The target is a DUF4336 domain-containing protein from Alphaproteobacteria.

Target sequence: MRKSRLRLDHDLAGAAPEPWAGEIEQRVVPGAGGFREVAFFHQPSRSLLLTDLVQNLEPGKLPPLVRPLARLAGVTAPEGGTPAYLRALLRLRRRDAAEAARQMLAWQPERVIFAHGAWFELDGTAALRRALSWLLR

Starting binder sequence: PPSREELQAAKNKLMEKVREAGFDPSLERTMFDLVISFIELAEDSDPEDFKEALDDMIRFIDIVAAFARAAQ

Co-folded model of the target and the binder:
């Protein structure tokens, strides 16, 4: 059934030369307080697209004032992770959030792309499992 | 779900951490509001998940406090 799949805008699929022009799967990662992140998986390229759920900030590219804060927040390369505030919200909906994370792992992505930091460009499933290990316990 | 006593104790602990952080009044108000919202959202949570989420909230407050101090 197609209702749980988010289609990207047809103008993206029709006009743009993108590797995600094929079939796209989606899954909502829910948290408390209305937090929702929609994960997209592009089957032909085996790419998982996230926004804020996983961050992987390279310490050497951070301003000195930000670097210790990023480490404290648990979002630094090479392991990456989820910022503490989002972790709190996701833990309050842990069962549903963990189920979404297991679905993302089941897609077996080769790469994981997100808004903040260095993407997991190789071995994406293993890297994702490490970054979300706090959720999957 | 966490007991009313556990929720109140967590709220008191988080509020005390916010008060001790030395935030300017606008940021302090925002942090108090975040604590109140977190406790309300936790009312129906699994108690073990709540305990872990509380640890993450404590860490979050510490991060914001460190950032606020560094920005001066």
């Amino acid at each position: 059934m197609r209702k749980s799949r988010l289609r990207l805008d047809h103008d993206l699929a029709g006009a743009a030369p993108e590797p995600w022009a094929g079939e796209i799967e989606q899954r909502v990662v829910p948290g408390a307080g209305g937090f929702r992140e929609v994960a997209f998986f592009h089957q032909p390229s085996r790419s998982l697209l996230l926004t804020d759920l996983v961050q992987n900030l390279e310490p050497g590219k951070l301003p000195p004032l930000v670097r210790p804060l990023a480490r404290l927040a648990g979002v630094t390369a090479p392991e990456g992770g989820t910022p503490a505030y989002l972790r709190a919200l996701l833990r309050l909906r842990r069962r549903d959030a963990a189920e979404a994370a297991r679905q993302m792992l089941a897609w077996q992505p080769e790469r994981v792309i997100f808004a903040h930091g260095a993407w997991f460009e190789l071995d994406g499933t293993a890297a994702l499992r490490r970054a979300l290990s706090w959720l999957l316990r | 779900p966490p007991s009313r006593e556990e929720l109140q104790a967590a709220k008191n602990k988080l509020m005390e951490k916010v008060r001790e952080a030395g935030f300017d009044p606008s940021l302090e108000r925002t942090m108090f509001d975040l604590v109140i919202s977190f406790i309300e959202l936790a009312e129906d949570s699994d108690p073990e998940d709540f305990k872990e989420a509380l640890d993450d909230m404590i860490r979050f407050i510490d991060i914001v406090a460190a950032f606020a101090r560094a920005a001066q």

All structures and outcomes here are computed predictions, not measurements.

Problem: With the starting binder as the reference, what does Glu52Gln+Ala53Val+Ala66Tyr in its third helix do?

Solution: It is predicted to be strongly deleterious. In the reference, Glu52 forms a salt bridge with target Arg91, Ala53 nestles against target Ala88, Arg91 and Leu92, and Ala66 touches target Leu69. The variant cannot be placed reliably. Crowding at either alanine site is plausible, but this step isolates no single change.

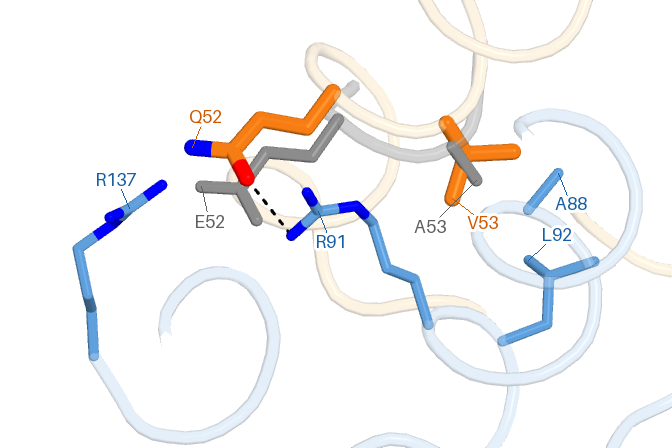
Ala53Val and Glu52Gln, with old side chains in gray, new ones in orange, and target Ala88, Arg91, Leu92 and Arg137 in blue. The close-ups each come from a single predicted structure, whose polar contacts are dashed; a bond that most other predictions lack is treated as absent in the text.

Problem: How does the binder fare with Glu52His+Ala53Phe?

Solution: The pair is predicted to impair binding. Histidine replaces the acid paired with target Arg91, and a large ring replaces the methyl group facing target Ala88, Arg91 and Leu92. No dependable bound structure emerges, so a lack of room for that ring is only an inference.

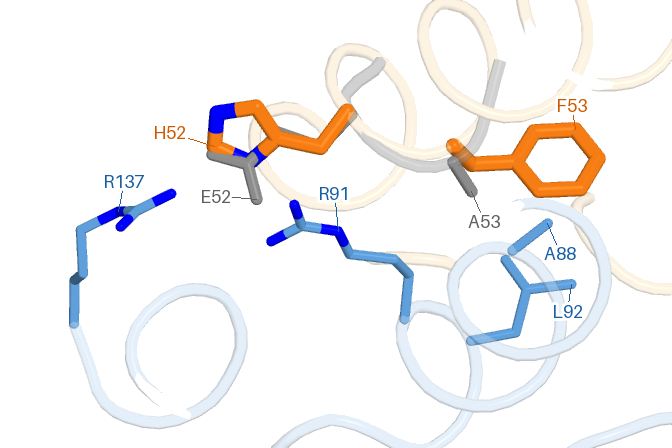
Ala53Phe and Glu52His beside target Ala88, Arg91 and Leu92.

Problem: What follows from Glu52Ile+Ile63Asn, both in the third helix?

Solution: This step is predicted to diminish binding. Along with the acid at 52, it removes the hydrophobic side chain resting on target Leu72 and Ala73. Polar asparagine may suit that patch poorly, although the variant's position is too uncertain to tell.

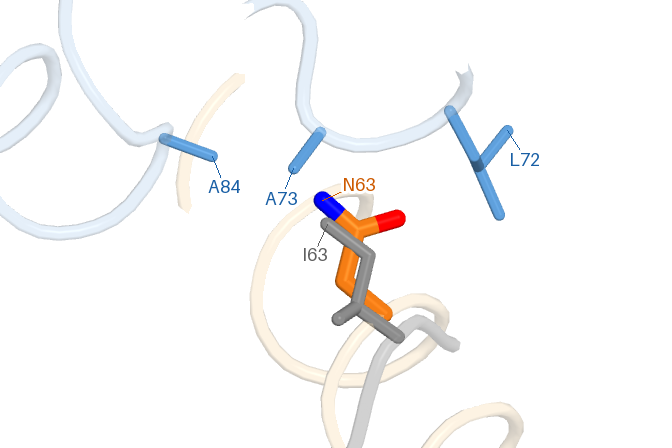
Ile63Asn with target Leu72, Ala73 and Ala84.

Problem: Asp49Glu+Asp56Phe alters two acids on the same helix. What is the effect?

Solution: It is predicted to impair binding severely. Reference Asp49 lies against target Arg94, while Asp56 forms salt bridges with target Arg87 and Arg91 and touches Ala88. The variant has no convincing placement. Glutamate preserves the charge at 49, making the loss of charge at 56 the likelier cause.

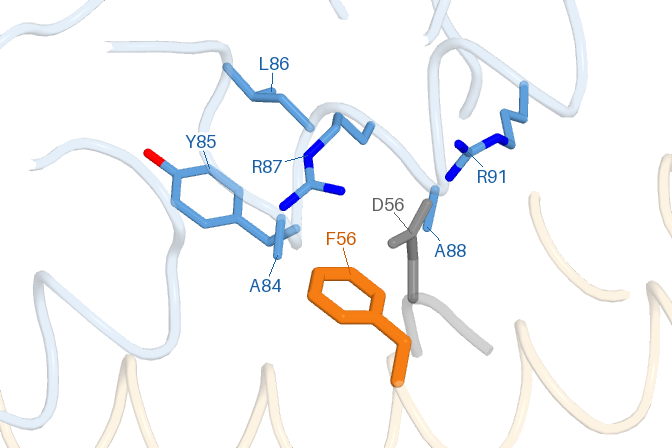
Asp56Phe among target residues including Arg87, Ala88 and Arg91.

Problem: What does Glu52Ala+Arg59Leu do to binding?

Solution: It is predicted to boost binding greatly, and the variant becomes the reference. Ala52 still touches target Arg91, so the salt bridge there appears dispensable. Arg59 donated a hydrogen bond to the backbone of target Leu72, but also held a positive charge near target Arg87. Leu59 gives up that bond while keeping contact with target Leu72 and Ala84. Relief of charge repulsion is a reasonable explanation, though neither change is tested alone.

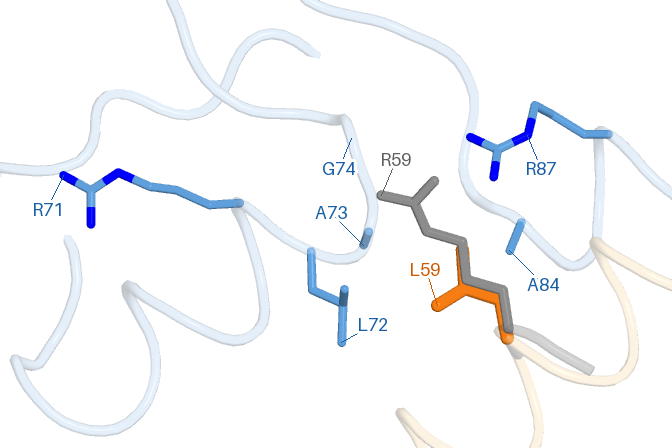
Arg59Leu with target residues including Leu72, Ala84 and Arg87.

Problem: How does Phe38Tyr+Asp56Phe+Phe60Gln compare with this reference?

Solution: The combination is predicted to be highly deleterious. It alters three contacts together: Phe38 of the second helix with target Leu92, Asp56 with target Arg87 and Arg91, and Phe60 with target Tyr85. No reliable complex results, and lost charge pairing or poorer hydrophobic packing could each contribute.

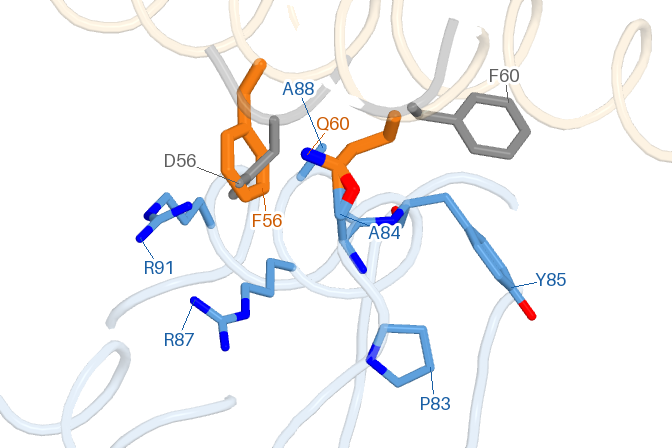
Asp56Phe and Phe60Gln near target Tyr85, Arg87, Ala88 and Arg91.

Problem: What happens with Glu16Ala, in the binder's first helix?

Solution: The change is predicted to be neutral, and it is not kept. Neither glutamate nor alanine makes lasting contact with the target here, which fits the outcome.

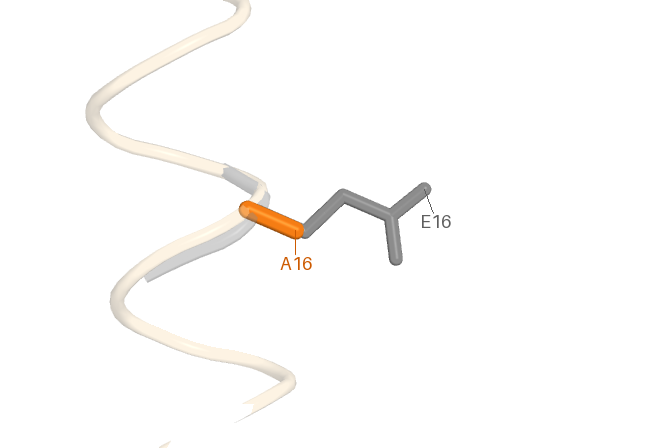
Glu16Ala, with no target residue close enough to draw.

Problem: Met57Trp+Phe60Trp places two tryptophans on the third helix. How does it fare?

Solution: It is predicted to diminish binding sharply. Met57 sits against target Ala88, which Trp57 only grazes, while Trp60 retains the contact with target Tyr85. The larger rings gain no new partners and may be too bulky for close packing, but their effects cannot be separated.

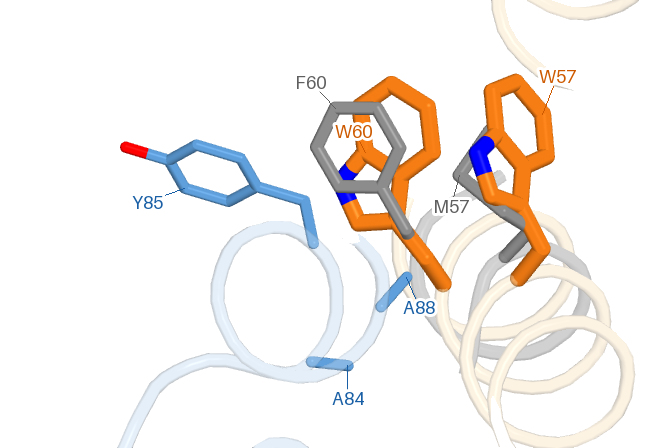
Met57Trp and Phe60Trp with target Ala84, Tyr85 and Ala88.

Problem: What comes of Glu16Ala+Leu27Glu+Val64Asn, one change in each binder helix?

Solution: This step is predicted to be beneficial, and all three changes enter the reference. None of these positions contacts the target consistently, before or after, so contacts do not explain the gain. Glu16Ala was neutral alone, which points to the other two changes or to the combination.

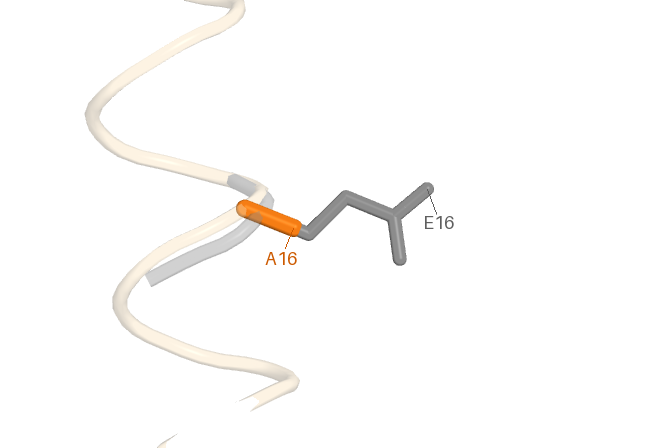
Glu16Ala, with no target residue within drawing range.

Problem: What is the outcome of Leu59Arg+Phe60Pro+Ala66Phe?

Solution: It is predicted to be strongly deleterious. The three reference residues touch target Ala84, Tyr85 and Leu69, respectively, whereas the variant finds no trustworthy binding position. Arginine may restore repulsion with target Arg87, proline removes an aromatic ring and tends to disrupt helices, and phenylalanine adds bulk at 66. Any of these could matter.

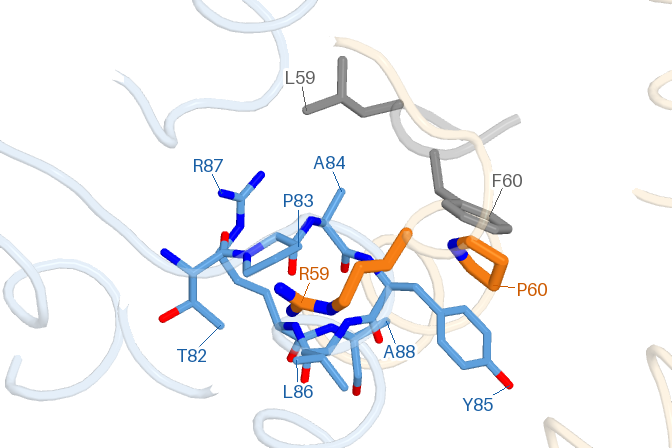
Leu59Arg and Phe60Pro laid onto the earlier design's pose, near target Ala84, Tyr85 and Arg87.

Problem: How does the binder respond to Ala42Lys+Ala53Met?

Solution: The pair is predicted to impair binding greatly. Both alanines, one on the second helix and one on the third, lie against target Leu92, and Ala53 also meets target Ala88 and Arg91. Long side chains may not fit this junction, though there is no reliable model of the variant complex to confirm it.

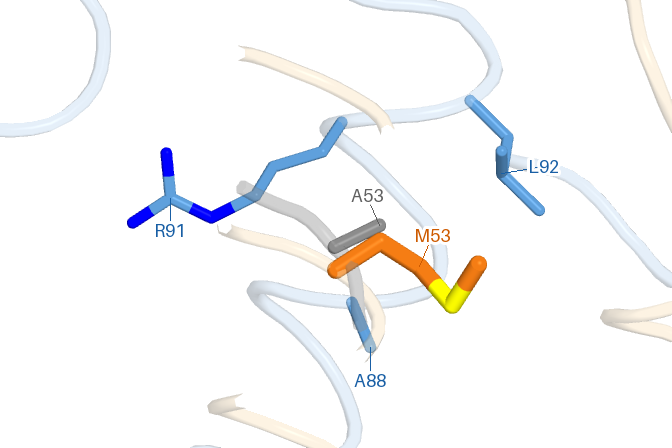
Ala53Met facing target Ala88, Arg91 and Leu92.

Problem: What does Phe32Glu, in the second helix, do on its own?

Solution: It is predicted to improve binding and is carried into the reference. Neither side chain has a steady target partner, but binder Asp56 now packs against target Arg91 in addition to their salt bridge. The effect seems indirect, perhaps a small shift in the helices or a better charge match to this arginine-rich site.

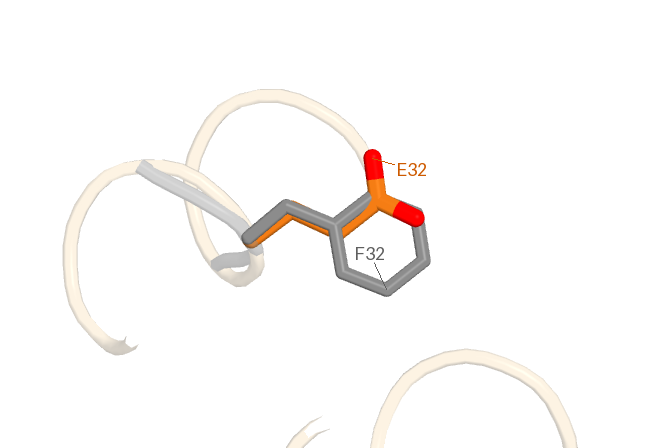
Phe32Glu, with no target residue near enough to show.

Problem: What happens when Ala53Val is made alone?

Solution: It is predicted to diminish binding severely. Alanine's contacts with target Ala88, Arg91 and Leu92 disappear, and the binder sits differently, with Val53 making no lasting contact. Two extra methyl groups are enough, suggesting a very tight space. That fits the earlier steps containing valine, phenylalanine or methionine here.

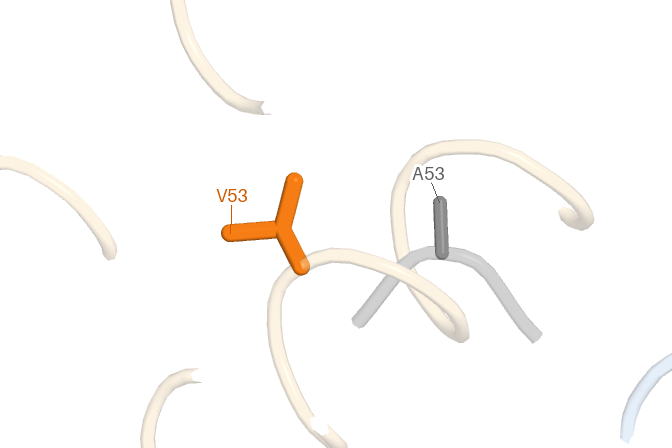
Ala53Val, with the old binder laid onto the new pose and no target residue close enough to draw.

Problem: What is the effect of Phe60Asp?

Solution: This change is predicted to be highly deleterious. The ring that rested on target Tyr85 is gone, and the binder can no longer be positioned with confidence. A short, charged side chain is probably a poor substitute for aromatic packing.

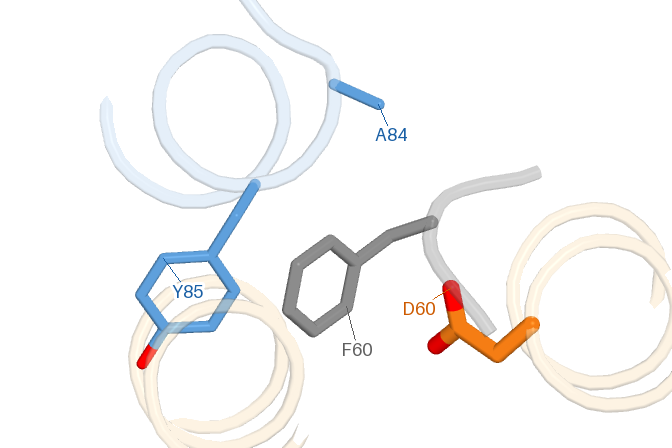
Phe60Asp laid onto the earlier design's pose, beside target Ala84 and Tyr85.

Problem: How does Leu41Ile+Asp49Tyr compare with the reference?

Solution: It is predicted to impair binding strongly. On the second helix, Ile41 keeps leucine's contacts with target Ala32 and Gly33, and Ser45 gains one with target Leu92. Tyr49 lies against target Arg91 and Arg94 but lacks the salt bridge that Asp49 makes to Arg94 in this reference. Extra packing may not repay that loss, although the branching of isoleucine could also contribute.

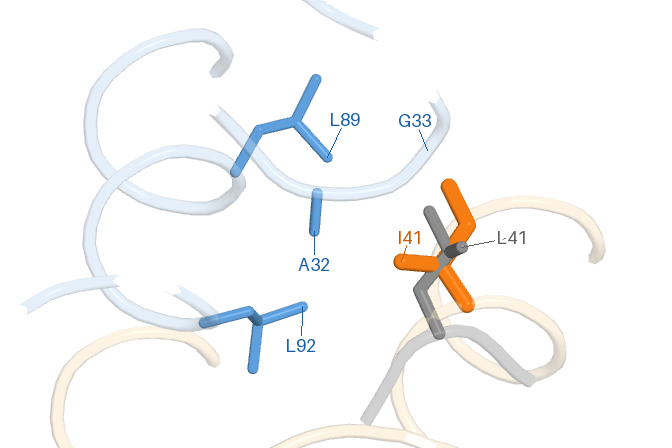
Leu41Ile with target Ala32, Gly33, Leu89 and Leu92.

Problem: What results from Asp49Gln+Ile63Tyr?

Solution: The step is predicted to be severely deleterious. Gln49 touches target Arg94 without a salt bridge, and Tyr63 trades target Leu72 and Ala73 for target Val66, Leu69 and Ala70. Binder Ala66 and Phe67 lose target Leu69, and Asp56 loses its packing against target Arg91. Meanwhile, binder Phe67 and Ala70 reach target Pro63, and Phe60 reaches target Ala84. The bulky tyrosine may displace the helix, compounding the lost charge pair.

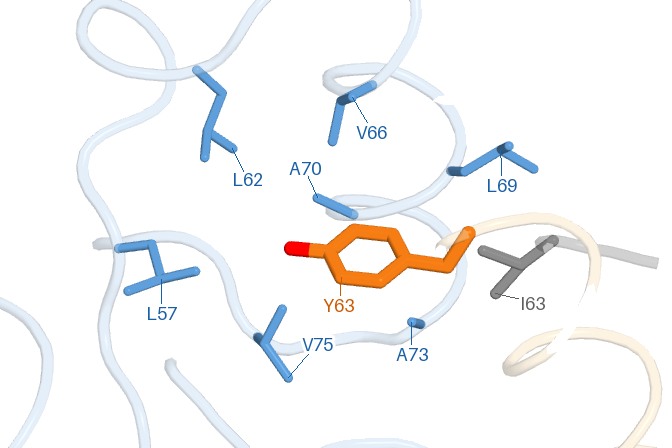
Ile63Tyr among target residues including Val66, Leu69, Ala70 and Ala73.

Problem: How does Asp56Leu fare by itself?

Solution: It is predicted to diminish binding greatly. Asp56 touches target Ala88 and pairs with both target Arg87 and Arg91, while the variant yields no dependable complex. Leucine has a broadly similar shape but no charge, so the salt bridges probably matter, in line with both steps containing Asp56Phe.

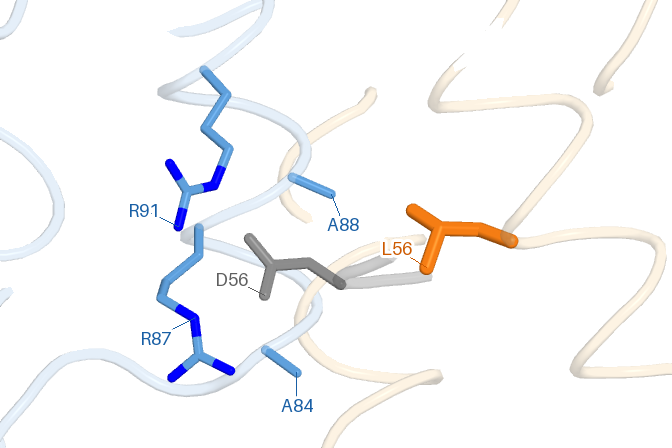
Asp56Leu laid onto the earlier design's pose, with target Ala84, Arg87, Ala88 and Arg91.

Problem: What does Ala71Phe do near the binder's C-terminus?

Solution: It is predicted to be neutral, leaving the reference as it is. Alanine has no regular target contact, and phenylalanine merely brushes target Leu65, apparently too lightly to matter.

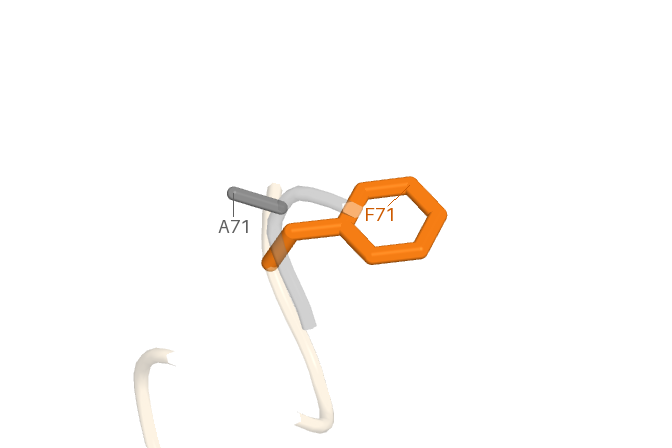
Ala71Phe, with no target residue within drawing range.

Problem: What is the effect of Thr30Ile, in the second helix?

Solution: It is predicted to impair binding. Neither residue steadily touches the target, but binder Asp56 loses the packing against target Arg91 that appeared with Phe32Glu. This suggests an indirect effect, whose cause the contacts do not reveal.

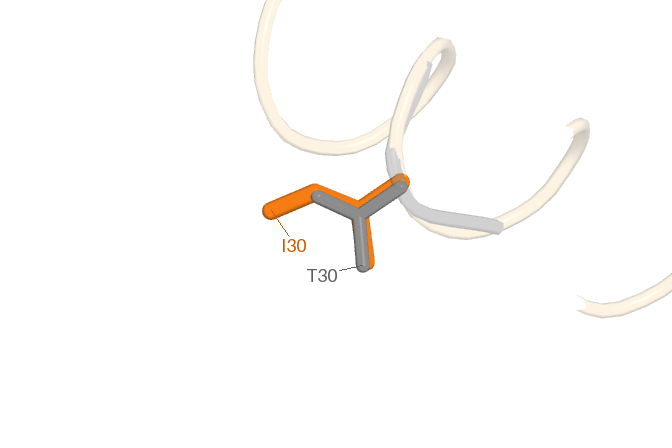
Thr30Ile, with no target residue near enough to show.

The best design is the reference established by Phe32Glu, carrying Glu16Ala+Leu27Glu+Phe32Glu+Glu52Ala+Arg59Leu+Val64Asn. Together these changes are predicted to improve binding greatly over the start, and the interface is modelled with confidence.

Final binder sequence: PPSREELQAAKNKLMAKVREAGFDPSEERTMEDLVISFIELAEDSDPEDFKAALDDMILFIDINAAFARAAQ

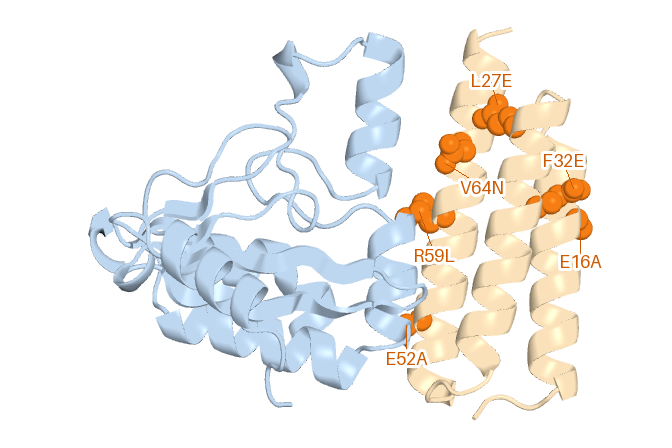
The whole final complex, with the target in pale blue, the binder in pale orange and side chains that differ from the start as orange spheres.

The predictions favor a binder whose third helix meets the target's arginines with well-placed acids: Asp56 for target Arg87 and Arg91, and probably Asp49 for target Arg94. They also favor a tiny Ala53 against target Ala88, Arg91 and Leu92, and Phe60 against target Tyr85. Single changes support positions 53, 56 and 60 most directly, while uncharged Ala52 and Leu59 are favored as a pair.

Hydrophobic side chains complete the modelled interface. Binder Met57 meets target Tyr85 and Ala88, Ile63 meets target Leu72 and Ala73, and Ala66 and Phe67 meet target Leu69. From the second helix, Leu34 reaches target Tyr85, Phe38 and Ala42 cover target Leu92, and Leu41 rests on target Ala32 and Gly33. Outside the interface, exchanging a hydrophobic residue for an acidic one can help, as at 32.

The predictions argue against enlarging Ala53, removing the charge at 56, replacing Phe60 with a polar residue, or putting isoleucine at 30. With less certainty, because the changes came in combinations, they also disfavor an uncharged residue at 49, arginine at 59, proline at 60, and larger aromatic side chains at 57, 60 or 63.